User: What is the target, and where does the antibody sit on it?

Advisor: It is the sulfur carrier protein ThiS from Vibrio. The site spans several strands, neighboring loops and the C-terminal tail. Every binding effect here is a prediction from computed structures, not a measurement.

User: Here are the sequences, numbered sequentially along each chain.

Target: MQIKINDQTYSFEDGLTLSAVIDRQTLPQSGSVYALNEQIIPKVNWEKTPLKDGDEIALFQVIAGG

Starting antibody Fv: VH: EVQLVESGPSLVKPSQTLSLTCSVTGDSSTNKAWNWIRKFPGNKLEFMGYIILAGYTIYKPSLKSRISITRDTSKNQYFLQLNSVTAEDTATYYCAREHQGLTRVKNRIDYWGQGTSVTVSS VL: DIQMTQTTSSLSASLGDGITISCRASQDISSYLNWYQQKPDGTVKLLIYYASTLQSGVPSRFSGSGSGTDYSLTISNLEQEDIATYFCQQDNSLPYTFGGGTKLEIK

The predicted pose of the binder on its target:
């Protein structure tokens, strides 16, 4: 499946969750907001949110930490 | 080419609500934060807040009780409302696009509107 | 809130000179420091982000340096178009905060 994350497209095997993609791509977890197809996905739901071909993930680092 | 244009009244009476519109052309990406920033007389800049997506907002805490930032995604427009204005709210108001990268070191406010001057006076 | 200080409010320099503008944060901002140019007509342009990364389309005569609490913008080979006010801004922590600006004049 092909997944867009911000400005870039990535290829993954089918059946991955949002949590799995975040972990595999070493994407930020604290201080971050993730949206799937323009809907915010709370952190408690990352591991139970399946992805499909053509999904678009938007990452925002809205809580700036020092 | 990305362009941002602020519009709204140039004069607002004390205690009223200041309402401004930011119109954006040349950008359709979803990984942006849309900022409102104002410049007071004397060149002091102040971050007011931003919006990501249609309902997630961050406000400067001192403004939180008076500010609202909203978005019309169909028109690519962003709105600022500032309630209960006083003469201290006299400033030039800017909307500005913040790019959000995959790593935090790529984050930056990369495009600014021309600014719109607002005077709060009787 | 993190206080950003530009102690020099104005500078005068000649065409072809180099100048350095200083910016100091009230606490460590880990290089999350941006520089903006505001020209006399009011237009604002990003120059440098993450302390030293040059924004696309900005001439290489602009450079940024620093770490921790102390940061600098350097402009070499000054040109007439560099007449502007220069602001630093931190994005280490919300709310974002700006320096008071340094106005550059060409004599």
């Amino acid at each position: 499946m092909q997944i867009k994350i911000n400005d870039q497209t990535y290829s993954f095997e089918d059946g991955l969750t949002l949590s799995a993609v975040i972990d595999r791509q070493t994407l930020p977890q604290s201080g971050s907001v993730y949206a799937l197809n323009e809907q915010i996905i709370p952190k408690v739901n990352w591991e139970k949110t399946p992805l499909k071909d053509g999904d678009e993930i938007a990452l925002f680092q809205v809580i700036a930490g020092g | 080419e990305v362009q941002l244009v602020e519009s709204g009244p140039s004069l607002v009476k004390p205690s009223q609500t200041l309402s401004l519109t930011c119109s954006v052309t040349g950008d359709s990406s979803t990984n942006k934060a849309w900022n409102w920033i104002r410049k007071f007389p004397g060149n002091k800049l102040e971050f007011m807040g931003y919006i990501i997506l249609a309902g997630y907002t961050i406000y400067k805490p001192s403004l939180k009780s008076r500010i609202s930032i909203t978005r019309d995604t169909s028109k690519n427009q962003y709105f600022l409302q500032l309630n209960s204005v006083t003469a201290e709210d006299t400033a030039t108001y800017y909307c500005a696009r913040e790019h959000q990268g995959l790593t935090r070191v790529k984050n930056r406010i990369d495009y600014w509107g021309q600014g719109t001057s607002v005077t709060v006076s009787s | 809130d993190i206080q950003m200080t530009q102690t020099t409010s104005s500078l005068s320099a000649s065409l072809g000179d180099g100048i350095t503008i200083s910016c100091r944060a009230s606490q460590d901002i880990s290089s999350y420091l941006n520089w903006y140019q505001q020209k006399p007509d009011g237009t604002v342009k990003l120059l440098i982000y993450y302390a030293s990364t040059l924004q696309s389309g900005v001439p290489s005569r602009f450079s940024g340096s620093g770490s921790g609490t102390d940061y600098s913008l350097t402009i070499s080979n000054l040109e007439q178009e560099d007449i502007a006010t220069y602001f630093c801004q931190q994005d280490n922590s919300l709310p974002y905060t700006f320096g008071g600006g340094t106005k550059l004049e060409i004599k």

What does heavy-chain Asn31Gln do?

Advisor: It ranks lower than the start. The longer amide still rests against target Asn6 and adds a hydrogen bond to target Asp7, but heavy-chain Thr30 loses its bond to target Glu56, which may offset the gain.

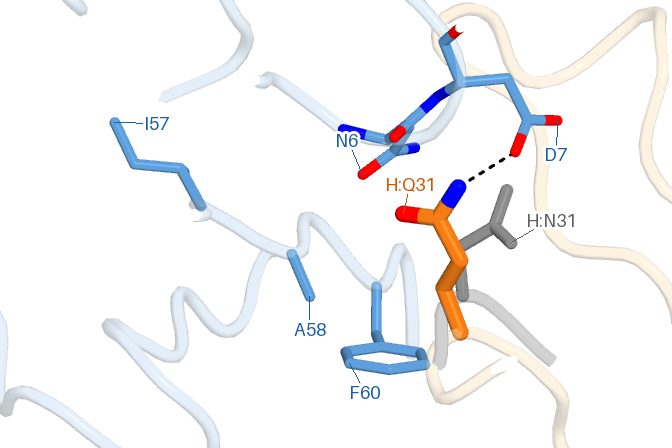
Heavy-chain Asn31Gln near target Asn6 and Asp7, with the old side chain gray, the new one orange and target residues blue. In every panel, a dashed line is a polar contact in that particular model; the description keeps to bonds found in a majority of the models.

User: What about heavy-chain Tyr50Arg + Ile52Trp?

Advisor: Predicted affinity is lower. Tyr50 only grazes target Val62, whereas arginine lies against target Phe60. Tryptophan keeps isoleucine's contacts with target Val33 and Phe60 and adds Ala58 and Leu59. However, heavy-chain Leu53 leaves Phe60 and the Thr30 hydrogen bond disappears, so the extra bulk may displace neighbors.

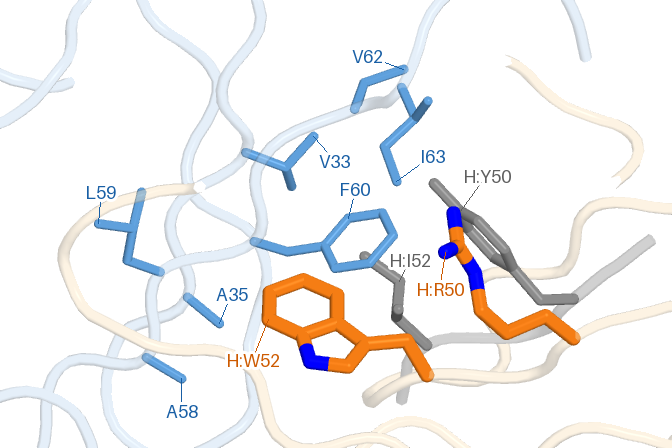
Heavy-chain Tyr50Arg + Ile52Trp with target Val33, Ala58, Leu59 and Phe60.

User: And heavy-chain Thr30Gln + Leu102Gln?

Advisor: This pair is predicted to boost binding and becomes the current lead. In CDR-H1, Gln30 trades threonine's bond to target Glu56 for one to the target Glu38 backbone. In CDR-H3, Gln102 keeps leucine's packing on target Ile5 and Asn6 while hydrogen bonding to the Ile5 backbone and Tyr10. Light-chain Leu94 also gains a backbone bond with target Ile63. Glutamine's reach and polar tip plausibly suit both spots, though neither edit is isolated.

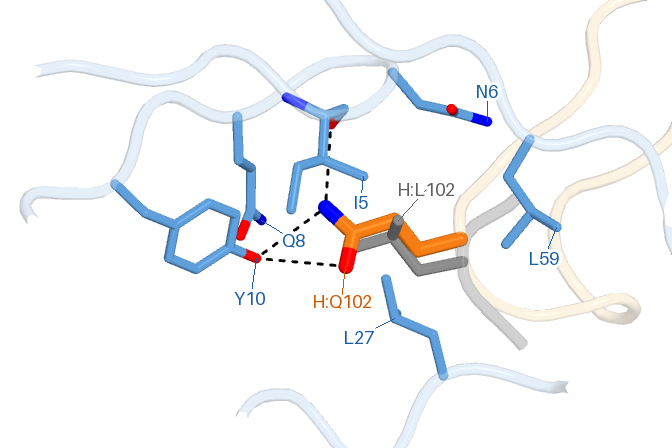
Heavy-chain Leu102Gln with target Ile5, Asn6 and Tyr10.

User: How does heavy-chain Gly101Lys + light-chain Leu94Met compare?

Advisor: It ranks about level, so the current lead stays. Lys101 replaces glycine's backbone bond to target Asn6 with a salt bridge to Asp7. Met94 loses leucine's backbone bonds to target Ile63 and Gly65 and only brushes the tail. Gain and loss may cancel.

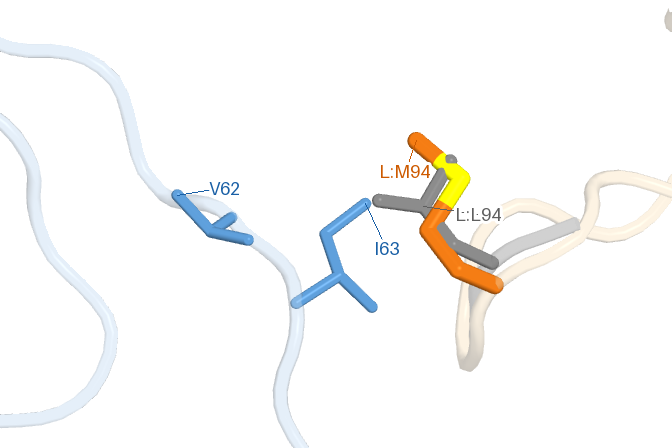
Light-chain Leu94Met beside target Val62 and Ile63.

User: What happens with heavy-chain Leu53Met + Gly101Asp + Arg104Leu?

Advisor: It ranks far lower, with no reliable placement on the target. In the current lead, Leu53 touches target Glu38, Gly101 bonds to Asn6, and Arg104 lies against Gln61 and Ile63. Aspartate near target Asp7 could be repelled, but the cause is unresolved.

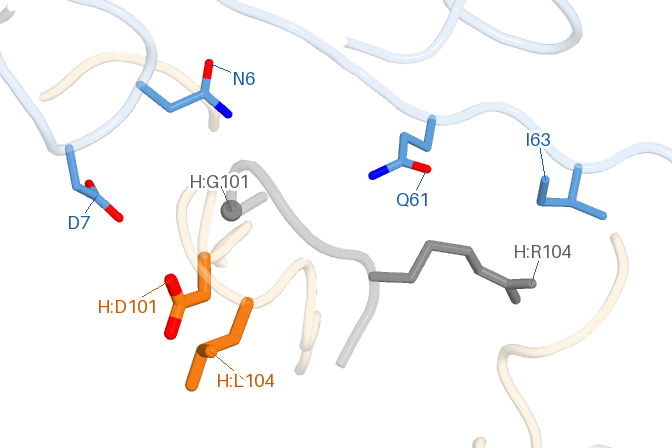
Heavy-chain Gly101Asp + Arg104Leu, overlaid on the earlier pose, near target Asn6, Asp7, Gln61 and Ile63.

User: And heavy-chain Arg104Glu alone?

Advisor: It is predicted to diminish binding sharply, leaving no dependable pose. Arginine packs against target Gln61 and Ile63 without a salt bridge, so its length and shape may matter as well as its charge.

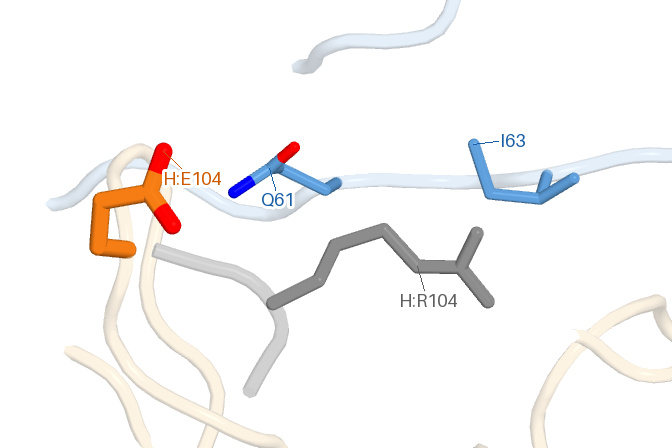
Heavy-chain Arg104Glu, overlaid on the earlier pose, beside target Gln61 and Ile63.

User: What of heavy-chain Asn31Met + Ile52Trp + light-chain Ser93Thr?

Advisor: Predicted affinity is much lower, and the docking is uncertain. Methionine cannot reproduce the hydrogen bond Asn31 now makes to target Asp7. Tryptophan may crowd target Phe60, where Ile52 sits, and threonine adds a branch where Ser93 meets target Gly65. Any of these could contribute.

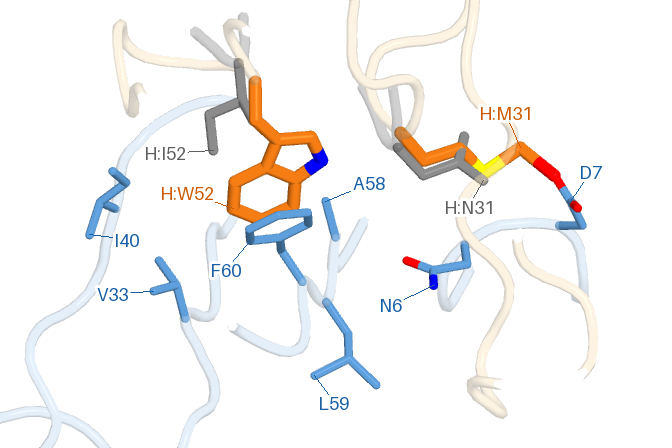
Heavy-chain Asn31Met + Ile52Trp near target Asn6, Asp7, Val33 and Phe60.

User: How does heavy-chain Ala54Lys fare?

Advisor: It ranks far lower, without a trustworthy pose. Alanine nestles against target Glu38, Gln39 and Ile40. Despite the nearby acid, lysine may not fit with CDR-H2 as it stands.

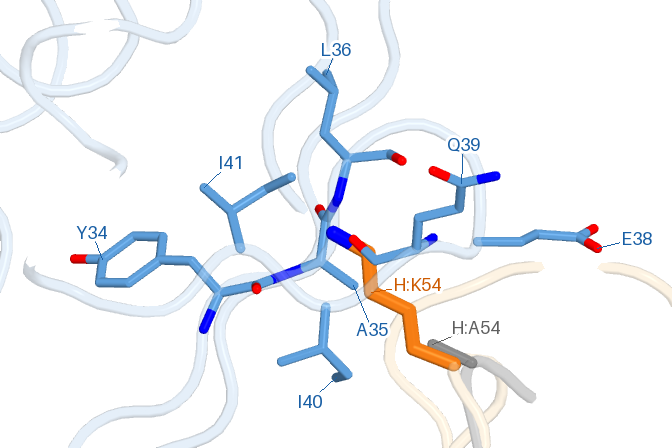
Heavy-chain Ala54Lys, overlaid on the earlier pose, near target Glu38, Gln39 and Ile40.

User: And heavy-chain Gly101Ala?

Advisor: This design ranks higher and becomes the current lead. Alanine preserves the backbone bond to target Asn6, and neighboring heavy-chain Gln102 gains contact with target Leu27. The methyl group may steady the loop, though the contacts cannot establish that.

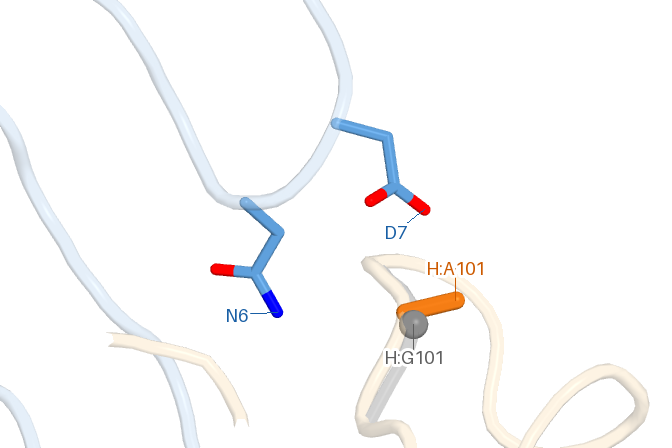
Heavy-chain Gly101Ala beside target Asn6 and Asp7.

User: What does heavy-chain Tyr50Val + Arg104Tyr give?

Advisor: Much lower predicted affinity, with no settled pose. Tyr50 hardly meets target Val62, while Arg104 rests on Gln61 and Ile63. Given the glutamate result, losing arginine is the likelier cause, but valine could also contribute.

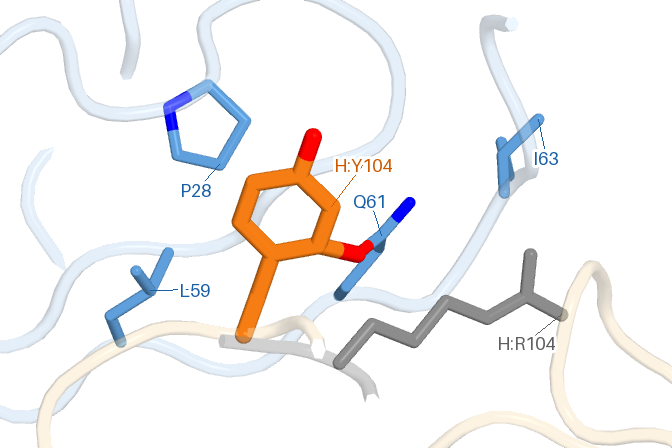
Heavy-chain Arg104Tyr near target Gln61 and Ile63.

User: How about heavy-chain Asn31Pro + Leu53Tyr + Arg104Lys?

Advisor: These edits are predicted to diminish binding greatly. Proline touches target Asn6 and Phe60 but drops asparagine's bond to Asp7. Tyrosine, like leucine, contacts target Glu38, yet heavy-chain Gln30 loses its bond there and Ala54 its packing. Lysine keeps arginine's charge and contact with target Gln61 but misses Ile63. The losses are spread across the interface.

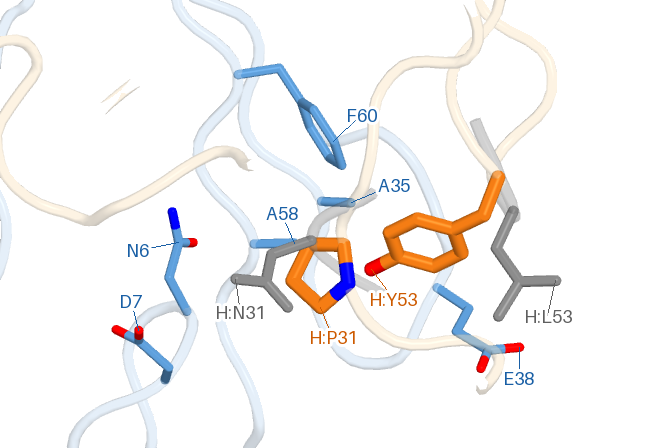
Heavy-chain Asn31Pro + Leu53Tyr with target Asn6, Asp7, Glu38 and Phe60.

User: And heavy-chain Ile52Met + Tyr56Asp + Arg104Met?

Advisor: The design ranks far lower and has no convincing pose. It alters Ile52 on target Phe60, Tyr56 on Val33 and Ile40, and Arg104 on Gln61 and Ile63. Aspartate seems a poor match for that nonpolar patch, though the effects cannot be separated.

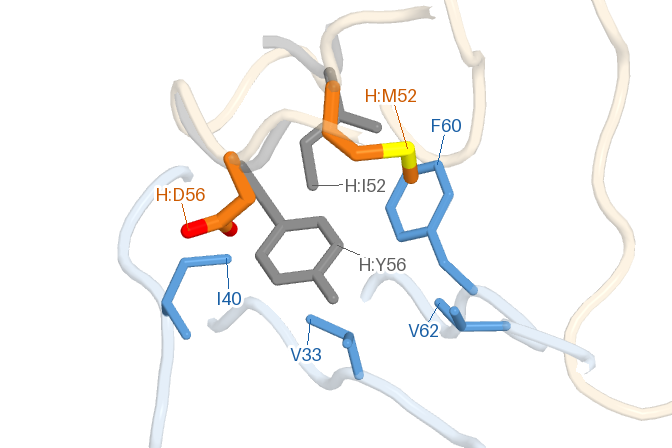
Heavy-chain Ile52Met + Tyr56Asp, overlaid on the earlier pose, near target Val33, Ile40 and Phe60.

User: What about heavy-chain Leu53Gly + Ala54Lys + Gly55Asp?

Advisor: Predicted affinity is higher, making this the current lead. Gly53 gives up most of leucine's contact with target Glu38. Lys54 exchanges alanine's packing for a backbone-to-backbone bond with Glu38, and heavy-chain framework Arg71 gains a salt bridge to that same residue. Heavy-chain Ile52 picks up target Val33, while Gln102 loses Leu27. Position 55 makes no steady contact before or after. Since Ala54Lys alone ranks far lower, its altered neighbors may let the loop reshape around Glu38.

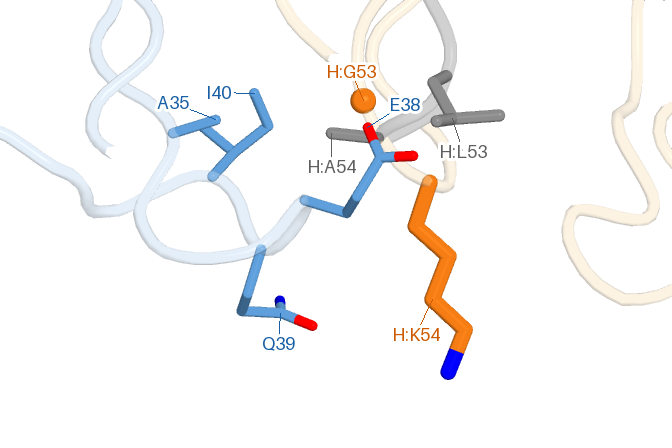
Heavy-chain Leu53Gly + Ala54Lys beside target Glu38, Gln39 and Ile40.

User: How does heavy-chain Gly53Tyr + Tyr56Met + Ala101Arg do?

Advisor: It ranks far lower, with its placement uncertain. Gly53 only skims target Glu38 and Phe60, and Ala101 lightly touches Asn6, Asp7, Leu59 and Gln61. Tyrosine there at 53 may crowd the loop, and Met56 lacks the ring that covers target Val33 and Ile40. Arginine's role is unclear, since the design with Lys101 holds level.

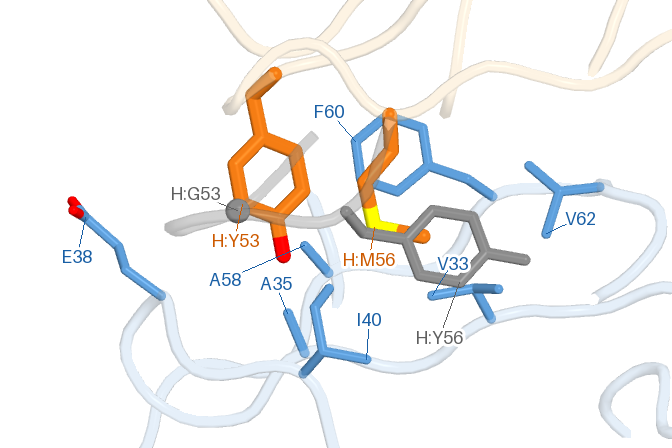
Heavy-chain Gly53Tyr + Tyr56Met near target Val33, Glu38, Ile40 and Phe60.

User: And heavy-chain Ile52Gly + light-chain Ser93Asn?

Advisor: Predicted affinity is far lower, and no reliable pose emerges. Glycine removes the side chain that packs against target Val33, Ile40 and Phe60. Ser93 only brushes the target's tail, so lost hydrophobic packing is the likelier explanation.

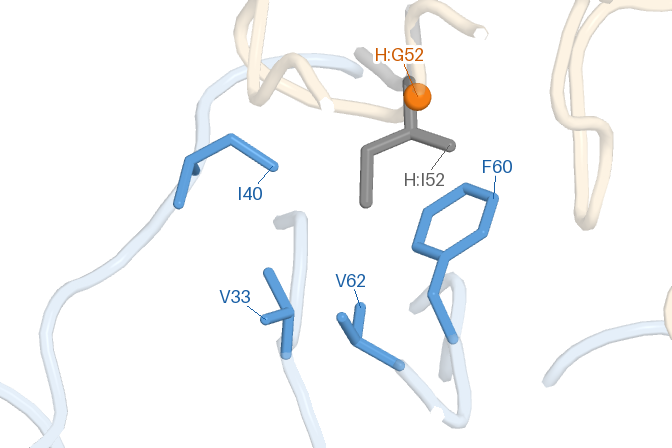
Heavy-chain Ile52Gly, overlaid on the earlier pose, near target Val33, Ile40 and Phe60.

User: Which design is best overall?

Advisor: The one carrying heavy-chain Thr30Gln + Leu53Gly + Ala54Lys + Gly55Asp + Gly101Ala + Leu102Gln. It ranks far higher than the start, with a confidently predicted interface.

Final sequence: VH: EVQLVESGPSLVKPSQTLSLTCSVTGDSSQNKAWNWIRKFPGNKLEFMGYIIGKDYTIYKPSLKSRISITRDTSKNQYFLQLNSVTAEDTATYYCAREHQAQTRVKNRIDYWGQGTSVTVSS VL: DIQMTQTTSSLSASLGDGITISCRASQDISSYLNWYQQKPDGTVKLLIYYASTLQSGVPSRFSGSGSGTDYSLTISNLEQEDIATYFCQQDNSLPYTFGGGTKLEIK

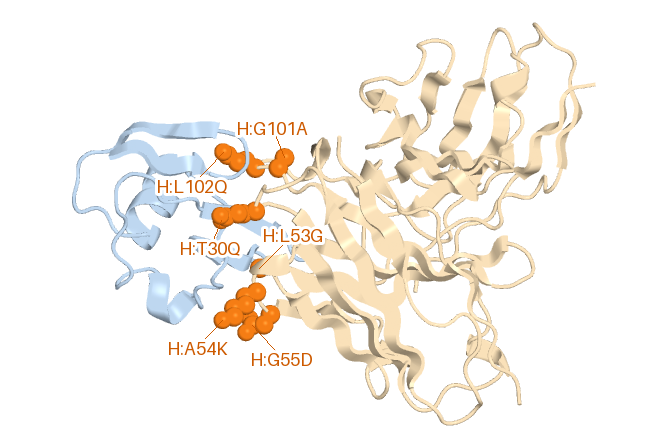
The final complex, with the target pale blue, the binder pale orange and side chains that differ from the start as orange spheres.

User: What does this target want from a binder?

Advisor: The predictions favor a hydrophobic center with hydrogen bonds around it. Heavy-chain Ile52 and Tyr56 together cover target Val33, Ile40 and Phe60. Around target Glu38, heavy-chain Gln30 and the Lys54 backbone supply hydrogen bonds, and Arg71 a salt bridge. Along target Ile5, Asn6, Asp7, Tyr10 and Gln61, the favored partners are polar heavy-chain Asn31, His99, Gln100 and Gln102, with alanine preferred to glycine at 101. Heavy-chain Arg104 and light-chain Leu94 pack against target Ile63.

The predictions argue against replacing heavy-chain Asn31, Ile52, Tyr56 or Arg104: every design that does so ranks lower, although most carry other edits too. They also disfavor heavy-chain Lys54 on its own, supporting it only alongside Gly53 and Asp55.